# Designing a minibinder against a DUF4019 protein

How does a small protein get a grip on a surface where a few greasy side chains sit among glutamines, glycines and charged groups? It has to cover the hydrophobic atoms without stranding polar ones away from water. That is the problem posed by this site on a DUF4019 domain-containing protein from Janthinobacterium.

Target sequence: MKKIGLLSLAVLLGACDIHFGSFANDWKTADAATDVFHQYAAQGKFSAMYGMGSALMKQQQTEQEFVQAAEQGMQIYGPMKVARQLRAACFPNQVRLLYQTDFQNGKATEKLVWQVRGNKAELISYQVEPGEVDLDSLPDSSCSK

Starting binder, 66 residues: GFFFFFFEDPDYFFFFFFKKEKGKFKAKAIAKKNGVEKTYEIEDADPKELIRFLERVVREFRRLRQ

Folding the sequences together gives this model.
Amino acid sequence: MKKIGLLSLAVLLGACDIHFGSFANDWKTADAATDVFHQYAAQGKFSAMYGMGSALMKQQQTEQEFVQAAEQGMQIYGPMKVARQLRAACFPNQVRLLYQTDFQNGKATEKLVWQVRGNKAELISYQVEPGEVDLDSLPDSSCSK
Amino acid sequence: GFFFFFFEDPDYFFFFFFKKEKGKFKAKAIAKKNGVEKTYEIEDADPKELIRFLERVVREFRRLRQ
């Protein structure tokens, strides 16, 4: 008569596995979008970077404003050399990525927020801060398997 | 020109202006929170000096957020 708890536990564990698989796919999708975004940046294709933006991002910033900021960043920092992902946080339909990016003239920390639905990613937010971040001050990545 | 990359917190804001003159940079940054305003300036900076200036301003800006 007291067997209900064991069955309920098994069902809950099954649901968690499905949910984690969804986050892993979202992380892959965001990583691929970031690779494209960085390729556009390296090529100076700043309008193409803006074109990856969500409707929400485009309401907050015009293409002209975005392109001007990116051009100014290129003028100061020079071309990108390497970008390394430091952290990833996954939420339902959203992936937040943190990168350490080395440019010709210095280093910056990039934060990208992607809206991910199915296999499509749209950029919600892109922030760049000069310098490095203290990794010990950051939570661990939450986009695991 | 504006350095867009610093704006995401509605409780404070950061403005950055720069001008390139004869291959060097002149720049001004204004950080403002809760009625406290700090202005930072640099002249005759090469790109690496400008980046170090920006890093210093960001550190001060983070202190204002606390």

Every structure and binding outcome here is a prediction from a modelled complex, and none has been measured.

At the start, the binder's helix lies against the target's Ile76, Tyr77, Asn105, Gly106 and Pro130, while its first strand pairs with the target's backbone at Val128. Each mutant is compared with the template, meaning the best design so far.

## The helix and the strands beside it

We need a binder at least as good as the template. Does isoleucine 51 to valine clear that bar? Yes, it is predicted to match it. The binder's Ile51, in the helix, rests against the target's Ile76, Tyr77, Asn105 and Gly106. Valine, one carbon smaller, gives up only Gly106, apparently at little cost. A tie leaves the template unchanged.

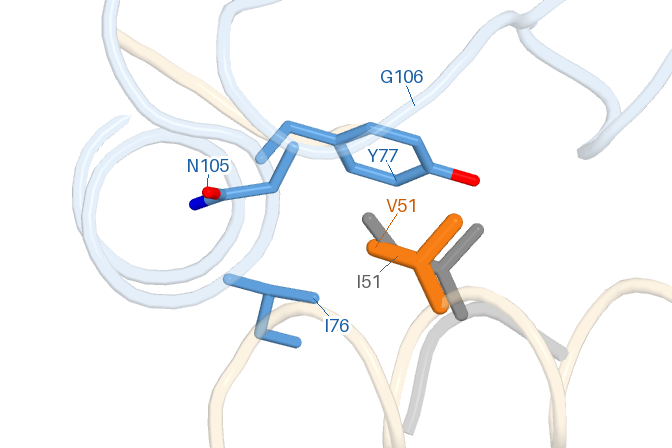
Isoleucine 51 to valine beside the target's Ile76, Tyr77, Asn105 and Gly106, with the old side chain gray, the new one orange and target residues blue. Throughout, dashed lines are the polar contacts of just the one model drawn; the discussion ignores those that don't recur across predictions.

If we change phenylalanine 3 to leucine and isoleucine 51 to tryptophan, do we lose affinity? Yes, predicted affinity falls steeply, and the mutant has no reliable placement on the target. The binder's Phe3, in the first strand, only grazes the target's Gly73, whereas Ile51 is well engaged. Tryptophan may be too bulky there, but the two changes cannot be separated.

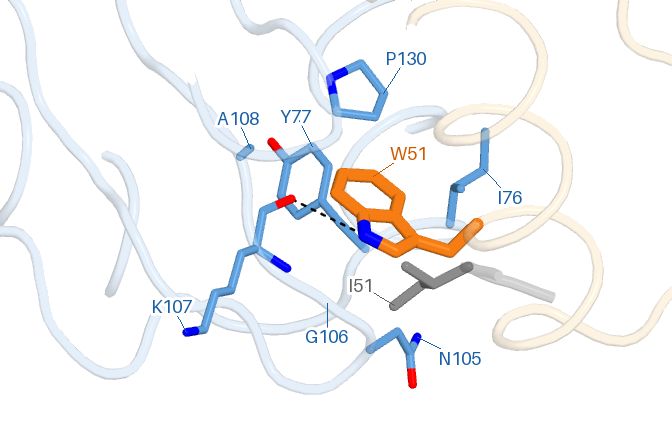
Isoleucine 51 to tryptophan near the target's Ile76, Tyr77, Lys107 and Pro130.

Suppose we swap proline 47 to alanine and isoleucine 51 to valine. Is that an upgrade for binding? No, the prediction is more of a wash. Alanine meets the target's Asn105 just as proline does, and valine behaves as before. The ring at this end of the binder's helix seems dispensable.

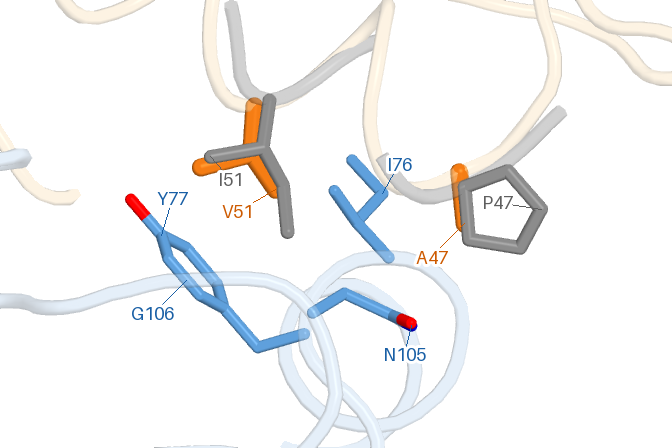
Proline 47 to alanine and isoleucine 51 to valine, with the target's Ile76, Tyr77, Asn105 and Gly106.

Does glutamate 55 to arginine keep pace with the template? No, it is predicted to fall far short. The binder's Glu55, a helical turn beyond position 51, lies against the target's Pro130 and Gly131. With arginine the complex no longer settles into a clear arrangement. The longer side chain or its reversed charge could be responsible.

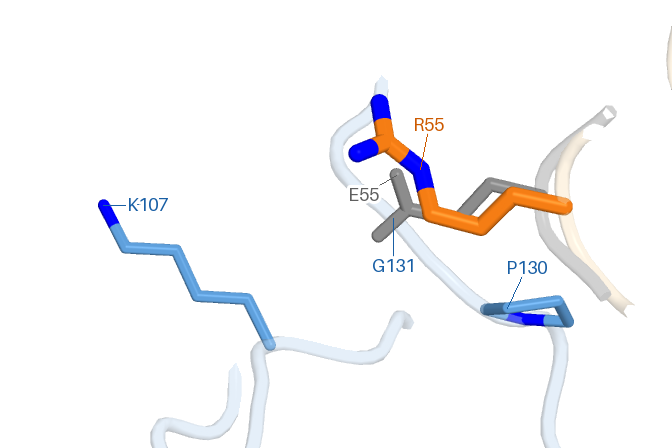
Glutamate 55 to arginine near the target's Lys107, Pro130 and Gly131.

Does another charge reversal, glutamate 8 to lysine, cost affinity? No, predicted affinity is kept. In the first strand, the binder's Glu8 touches the target's Gln127. Lysine finds no lasting partner and the binder shifts, so that contact appears to be worth little.

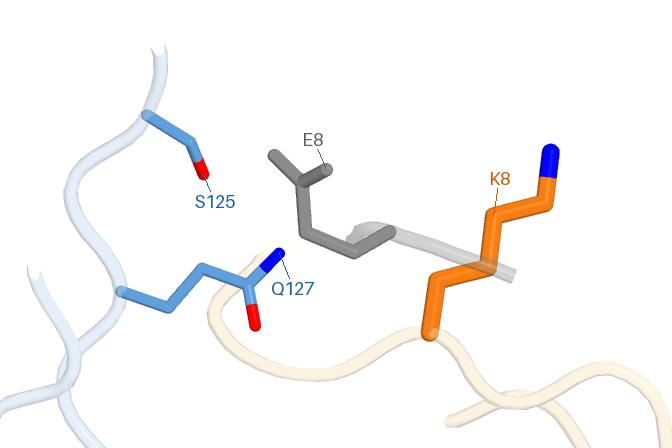
Glutamate 8 to lysine beside the target's Ser125 and Gln127.

Would glutamate 55 to proline be an upgrade? No, it is a large predicted downgrade. Where glutamate rests on the target's Pro130 and Gly131, the proline mutant gives no dependable complex. Proline lacks the backbone NH that a helix needs, so it probably distorts the binding face as well as removing the charge.

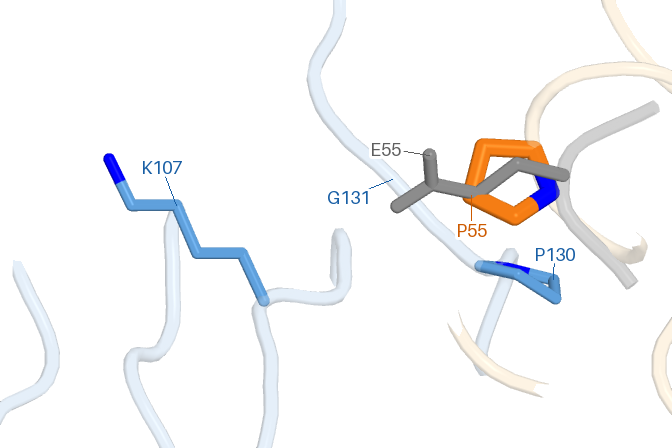
Glutamate 55 to proline near the target's Lys107, Pro130 and Gly131.

Do phenylalanine 18 to asparagine and isoleucine 51 to glutamine together meet our standard? No, the mutant is computed to miss it widely, and its position is uncertain. The binder's Phe18, in the second strand, covers the target's Gln72 and Ile76, and Ile51 also touches that isoleucine. Amides are plausibly poor cover for such a greasy side chain, though we cannot divide the blame.

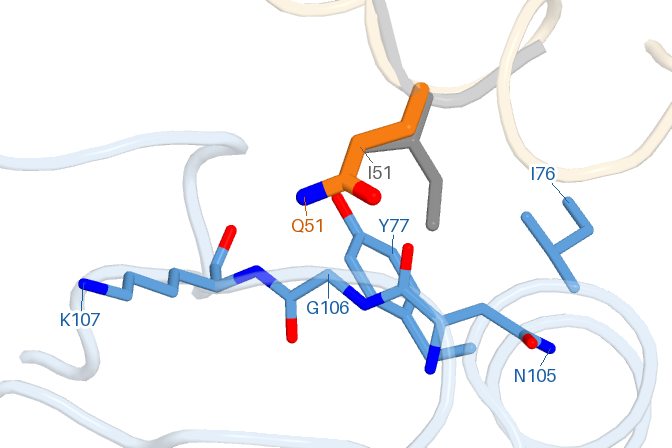
Isoleucine 51 to glutamine, laid onto the earlier design's pose, with the target's Ile76, Tyr77 and Asn105.

If we change aspartate 9 to asparagine, does binding weaken? No, it is expected to hold. Neither side chain at this first-strand position stays in touch with the target, which may be why losing the charge goes unnoticed.

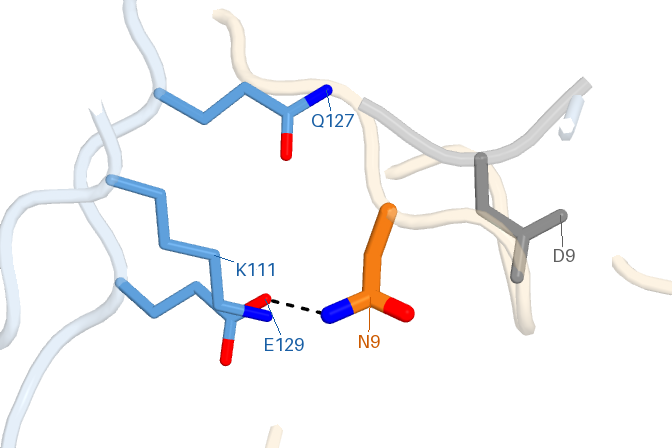
Aspartate 9 to asparagine, with the old binder laid onto the new pose, near the target's Lys111, Gln127 and Glu129.

Suppose we try glutamate 55 to lysine. Is that a step up? No, it is a predicted step down, though milder than with arginine. Glutamate's contacts with the target's Pro130 and Gly131 again give way to an ill-defined complex. The target's Lys107 is nearby and might repel a positive group.

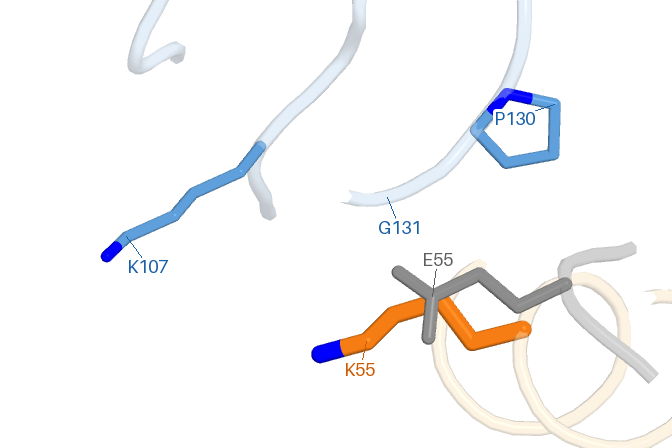
Glutamate 55 to lysine near the target's Lys107, Pro130 and Gly131.

## Along the helix face

Do glutamate 37 to serine and isoleucine 51 to tyrosine clear the bar? Yes, and the mutant is predicted to surpass it. Position 37, in the binder's fourth strand, has no lasting target contact before or after. Tyr51 keeps isoleucine's partners, reaches the target's Lys107 and Pro130, and hydrogen-bonds to the backbone of Lys107 and Gly131. A ring tipped with a hydroxyl can cover greasy atoms and satisfy polar ones at once.

Elsewhere, the binder's Gly1 gains a backbone hydrogen bond to the target's Ile124, and its Phe4 and Phe6 reach the target's Gln72 and Thr109, while its Pro47 leaves the target's Asn105. Tyrosine is a tempting explanation, but it is not tested alone here. Both changes enter the template.

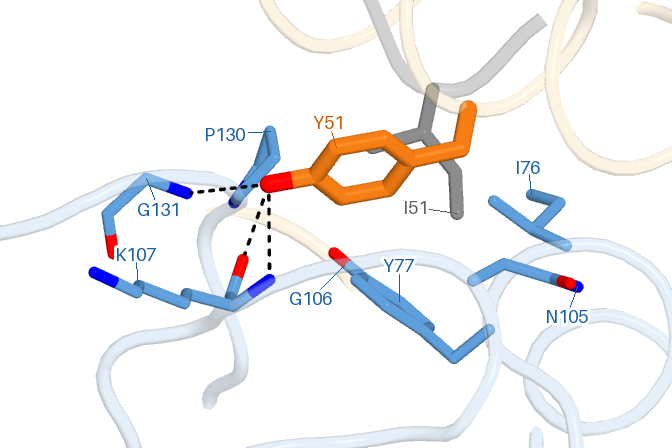
Isoleucine 51 to tyrosine among the target's Ile76, Tyr77, Lys107, Pro130 and Gly131.

If we change valine 58 to tryptophan, do we lose affinity? No, we are predicted to gain it. Both side chains, farther along the helix, lie on the target's Glu129 and Pro130, but tryptophan offers a broad, flat face of the kind that stacks well on proline. The binder also shifts. Its Phe3 settles onto the target's Gln72, Gly73 and Ile76, while its first two residues lose hydrogen bonds to the target's Gln61, Ile124 and Tyr126. Better hydrophobic cover seems to outweigh those bonds, and Trp58 joins the template.

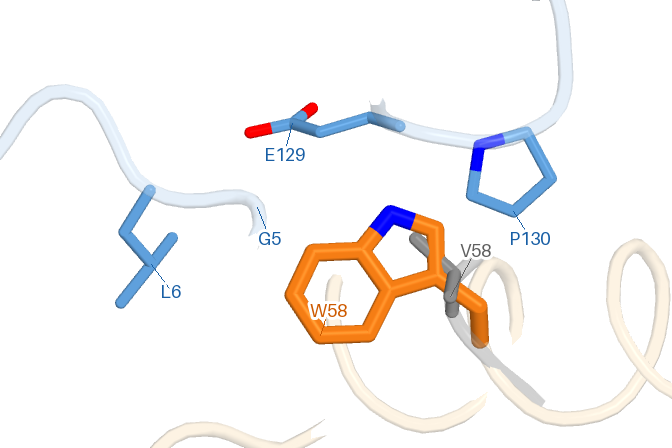
Valine 58 to tryptophan with the target's Gly5, Leu6, Glu129 and Pro130.

Would tyrosine 51 to valine now be an improvement? No, the predicted binding is about level. Valine keeps the target's Ile76, Tyr77 and Asn105 but forfeits Gly106, Lys107 and the backbone hydrogen bonds. The binder's Phe25 picks up the target's Ile76 as its Leu54 lets go. With Trp58 present, tyrosine's extra contacts appear optional, although the template retains it.

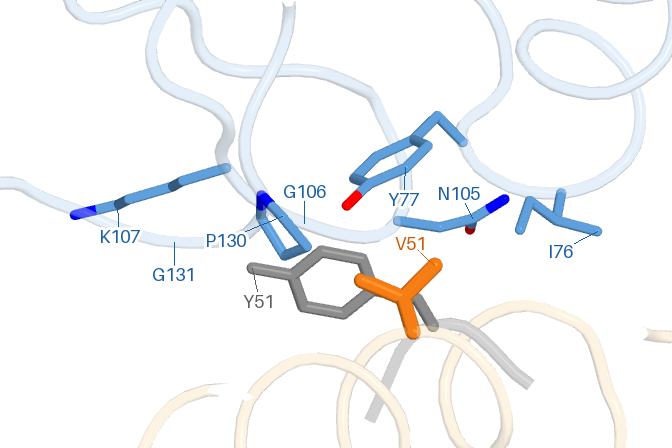
Tyrosine 51 to valine among the target's Ile76, Tyr77, Asn105, Lys107 and Gly131.

Do glutamate 8 to isoleucine and leucine 50 to arginine measure up? No, the prediction is far below the template, with no trustworthy complex. The binder's Glu8 now only brushes the target's Lys3, whereas Leu50, in the helix, sits on the target's Ile76. Forcing a charge against that isoleucine is the likelier problem, but neither change is isolated.

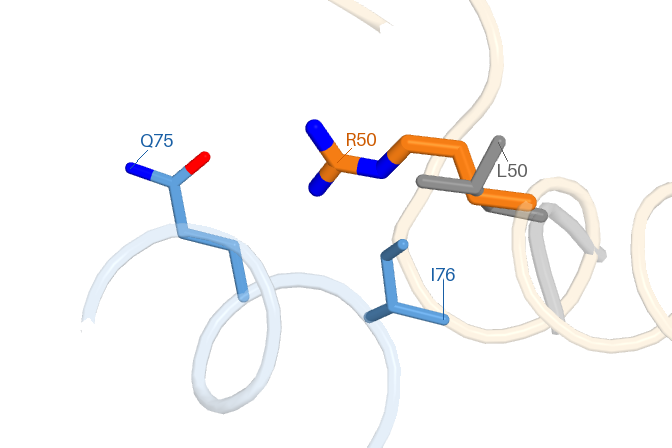
Leucine 50 to arginine beside the target's Gln75 and Ile76.

Does glutamate 55 to glutamine sacrifice affinity? Yes, predicted affinity drops sharply. Glutamate rests on the target's Pro130, while glutamine only skims Pro130 and Gly131. The two are nearly the same shape, so the negative charge, which every replacement tried here removes, probably matters. No salt bridge is seen, however, and the contacts do not explain so large a loss.

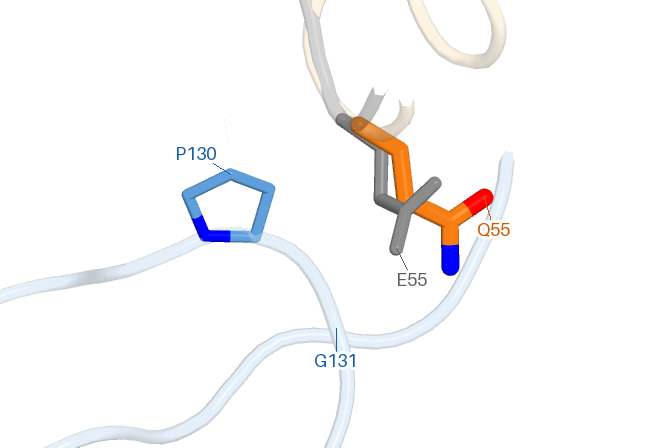
Glutamate 55 to glutamine beside the target's Pro130 and Gly131.

Suppose we combine phenylalanine 18 to tyrosine with tyrosine 51 to leucine. Is that an upgrade? No, it is a predicted downgrade. The binder's Tyr18 stays on the target's Gln72 and Ile76 and trades packing against Gln75 for a hydrogen bond to it. Leu51 loses its predecessor's hydrogen bonds, and the binder's Leu54 leaves the target's Ile76. Valine makes the same contacts as leucine without penalty, so either leucine's shape or the new hydroxyl may be at fault.

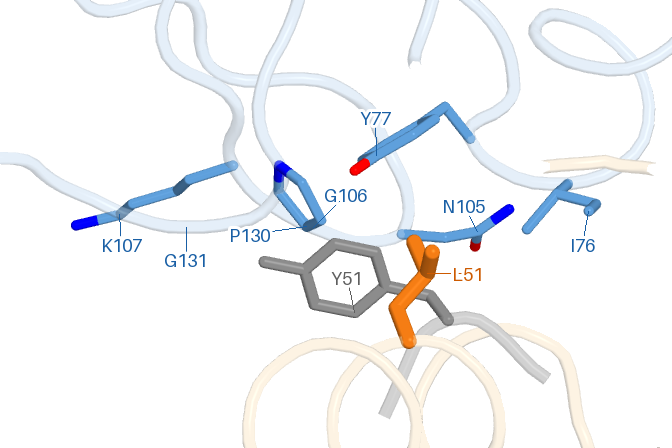
Tyrosine 51 to leucine among the target's Ile76, Tyr77, Asn105, Lys107 and Gly131.

## The rim and the ends of the chain

Is phenylalanine 2 to proline at least as good as the template? Yes, it is predicted to be better. In the binder's opening loop, Phe2 only glances off the target's Gln72, and proline makes no lasting contact. The binder's Tyr51 also slips off the target's Ile76. The contacts do not account for the gain, though proline may stiffen a loose end. Pro2 goes into the template.

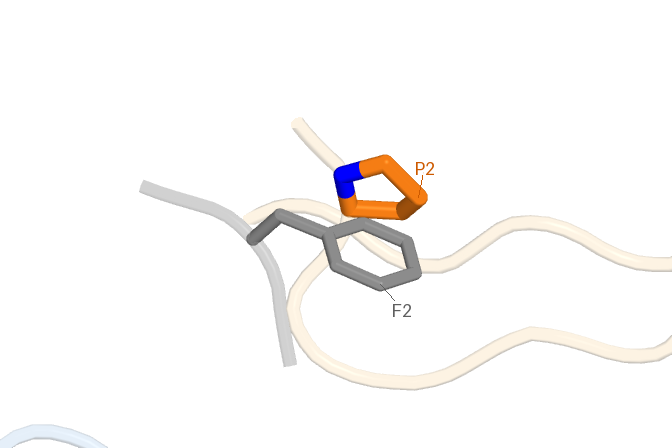
Phenylalanine 2 to proline, with the old binder laid onto the new pose and no target residue close enough to draw.

If we change phenylalanine 25 to tryptophan and lysine 48 to leucine, does affinity suffer? Yes, the computed loss is large, and the binder finds no convincing position. Its Phe25, in the third strand, lies against the target's Gln75, and its Lys48, in the helix, against the target's Asn105. Extra bulk or a greasy group may suit this polar rim poorly, and either change could be the cause.

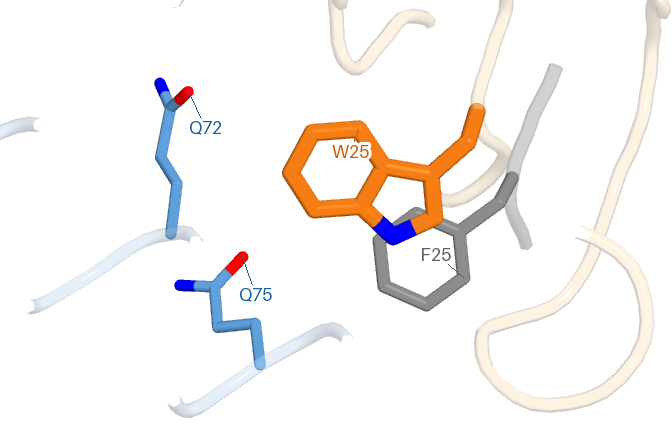
Phenylalanine 25 to tryptophan near the target's Gln72 and Gln75.

Would tyrosine 51 to valine with arginine 65 to glycine improve binding? No, it is predicted to be much worse. Valine regains the target's Ile76 but loses Gly106 and Lys107, hydrogen bond included. The binder shifts, and its Phe4 leaves the target's Glu129 and Pro130. Position 65, in the binder's tail, has no lasting target contact either way. Since valine was tolerated earlier, glycine loosening the end of the helix is a reasonable but unproven suspicion.

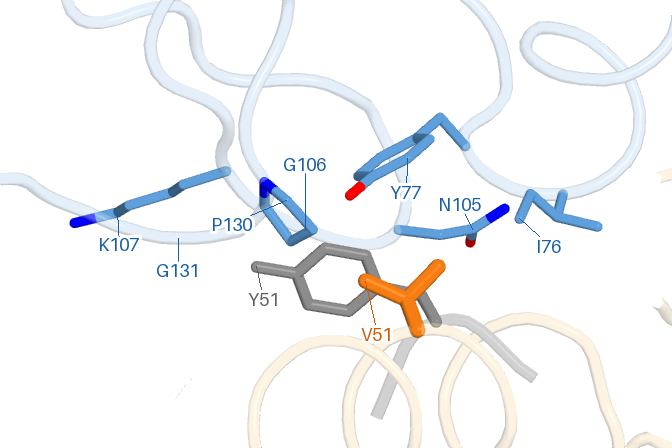
Tyrosine 51 to valine among the target's Ile76, Tyr77, Gly106, Lys107 and Pro130.

Do proline 47 to alanine and tyrosine 51 to valine clear the bar on this template? Yes, they are predicted to match it. Proline only brushes the target's Gln75, Ile76 and Asn105, whereas alanine settles on Ile76. Valine again exchanges the target's Gly106 and Lys107 for Ile76. As the binder shifts, its Trp58 hydrogen-bonds to the target's Glu129 and its Leu54 leaves the target's Ile76. Gains and losses seem to cancel, and the template stands.

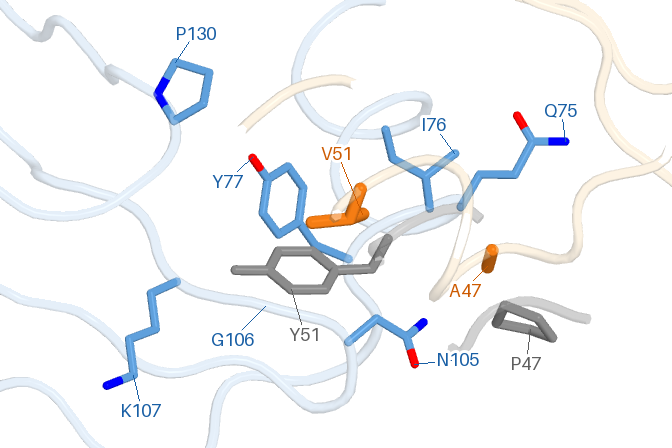
Proline 47 to alanine and tyrosine 51 to valine, with the target's Gln75, Ile76, Tyr77, Asn105 and Lys107.

## What this target wants

The best design carries phenylalanine 2 to proline, glutamate 37 to serine, isoleucine 51 to tyrosine and valine 58 to tryptophan. It is predicted to bind far better than the start, with a confidently modelled interface.

Final sequence: GPFFFFFEDPDYFFFFFFKKEKGKFKAKAIAKKNGVSKTYEIEDADPKELYRFLERVWREFRRLRQ

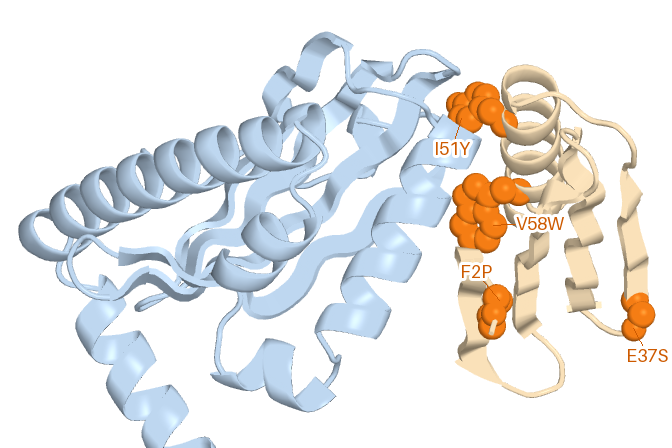
The final complex, with the target pale blue, the binder pale orange and the side chains that differ from the start as orange spheres.

The predictions favor hydrophobic cover for two patches. Around the target's Ile76 and Tyr77, the binder supplies Phe3, Leu50, Leu54 and position 51, where tyrosine also bonds to the target's backbone and the smaller valine can serve. Over the target's Pro130, the binder places Phe4, Leu54 and a broad aromatic, Trp58, with a negatively charged Glu55 alongside. At the rim, the favored design keeps Phe18 and Phe25 against the target's Gln75 and Lys48 against its Asn105, and it has proline in the opening loop. Binder positions 8, 9 and 47 look more forgiving.

The clearest thing to avoid, by these predictions, is replacing the binder's Glu55, even with glutamine. Paired changes give weaker warnings against polar or charged side chains at binder positions 18, 50 and 51, tryptophan at 25 or 51, leucine at 3, 48 or 51, and glycine at 65.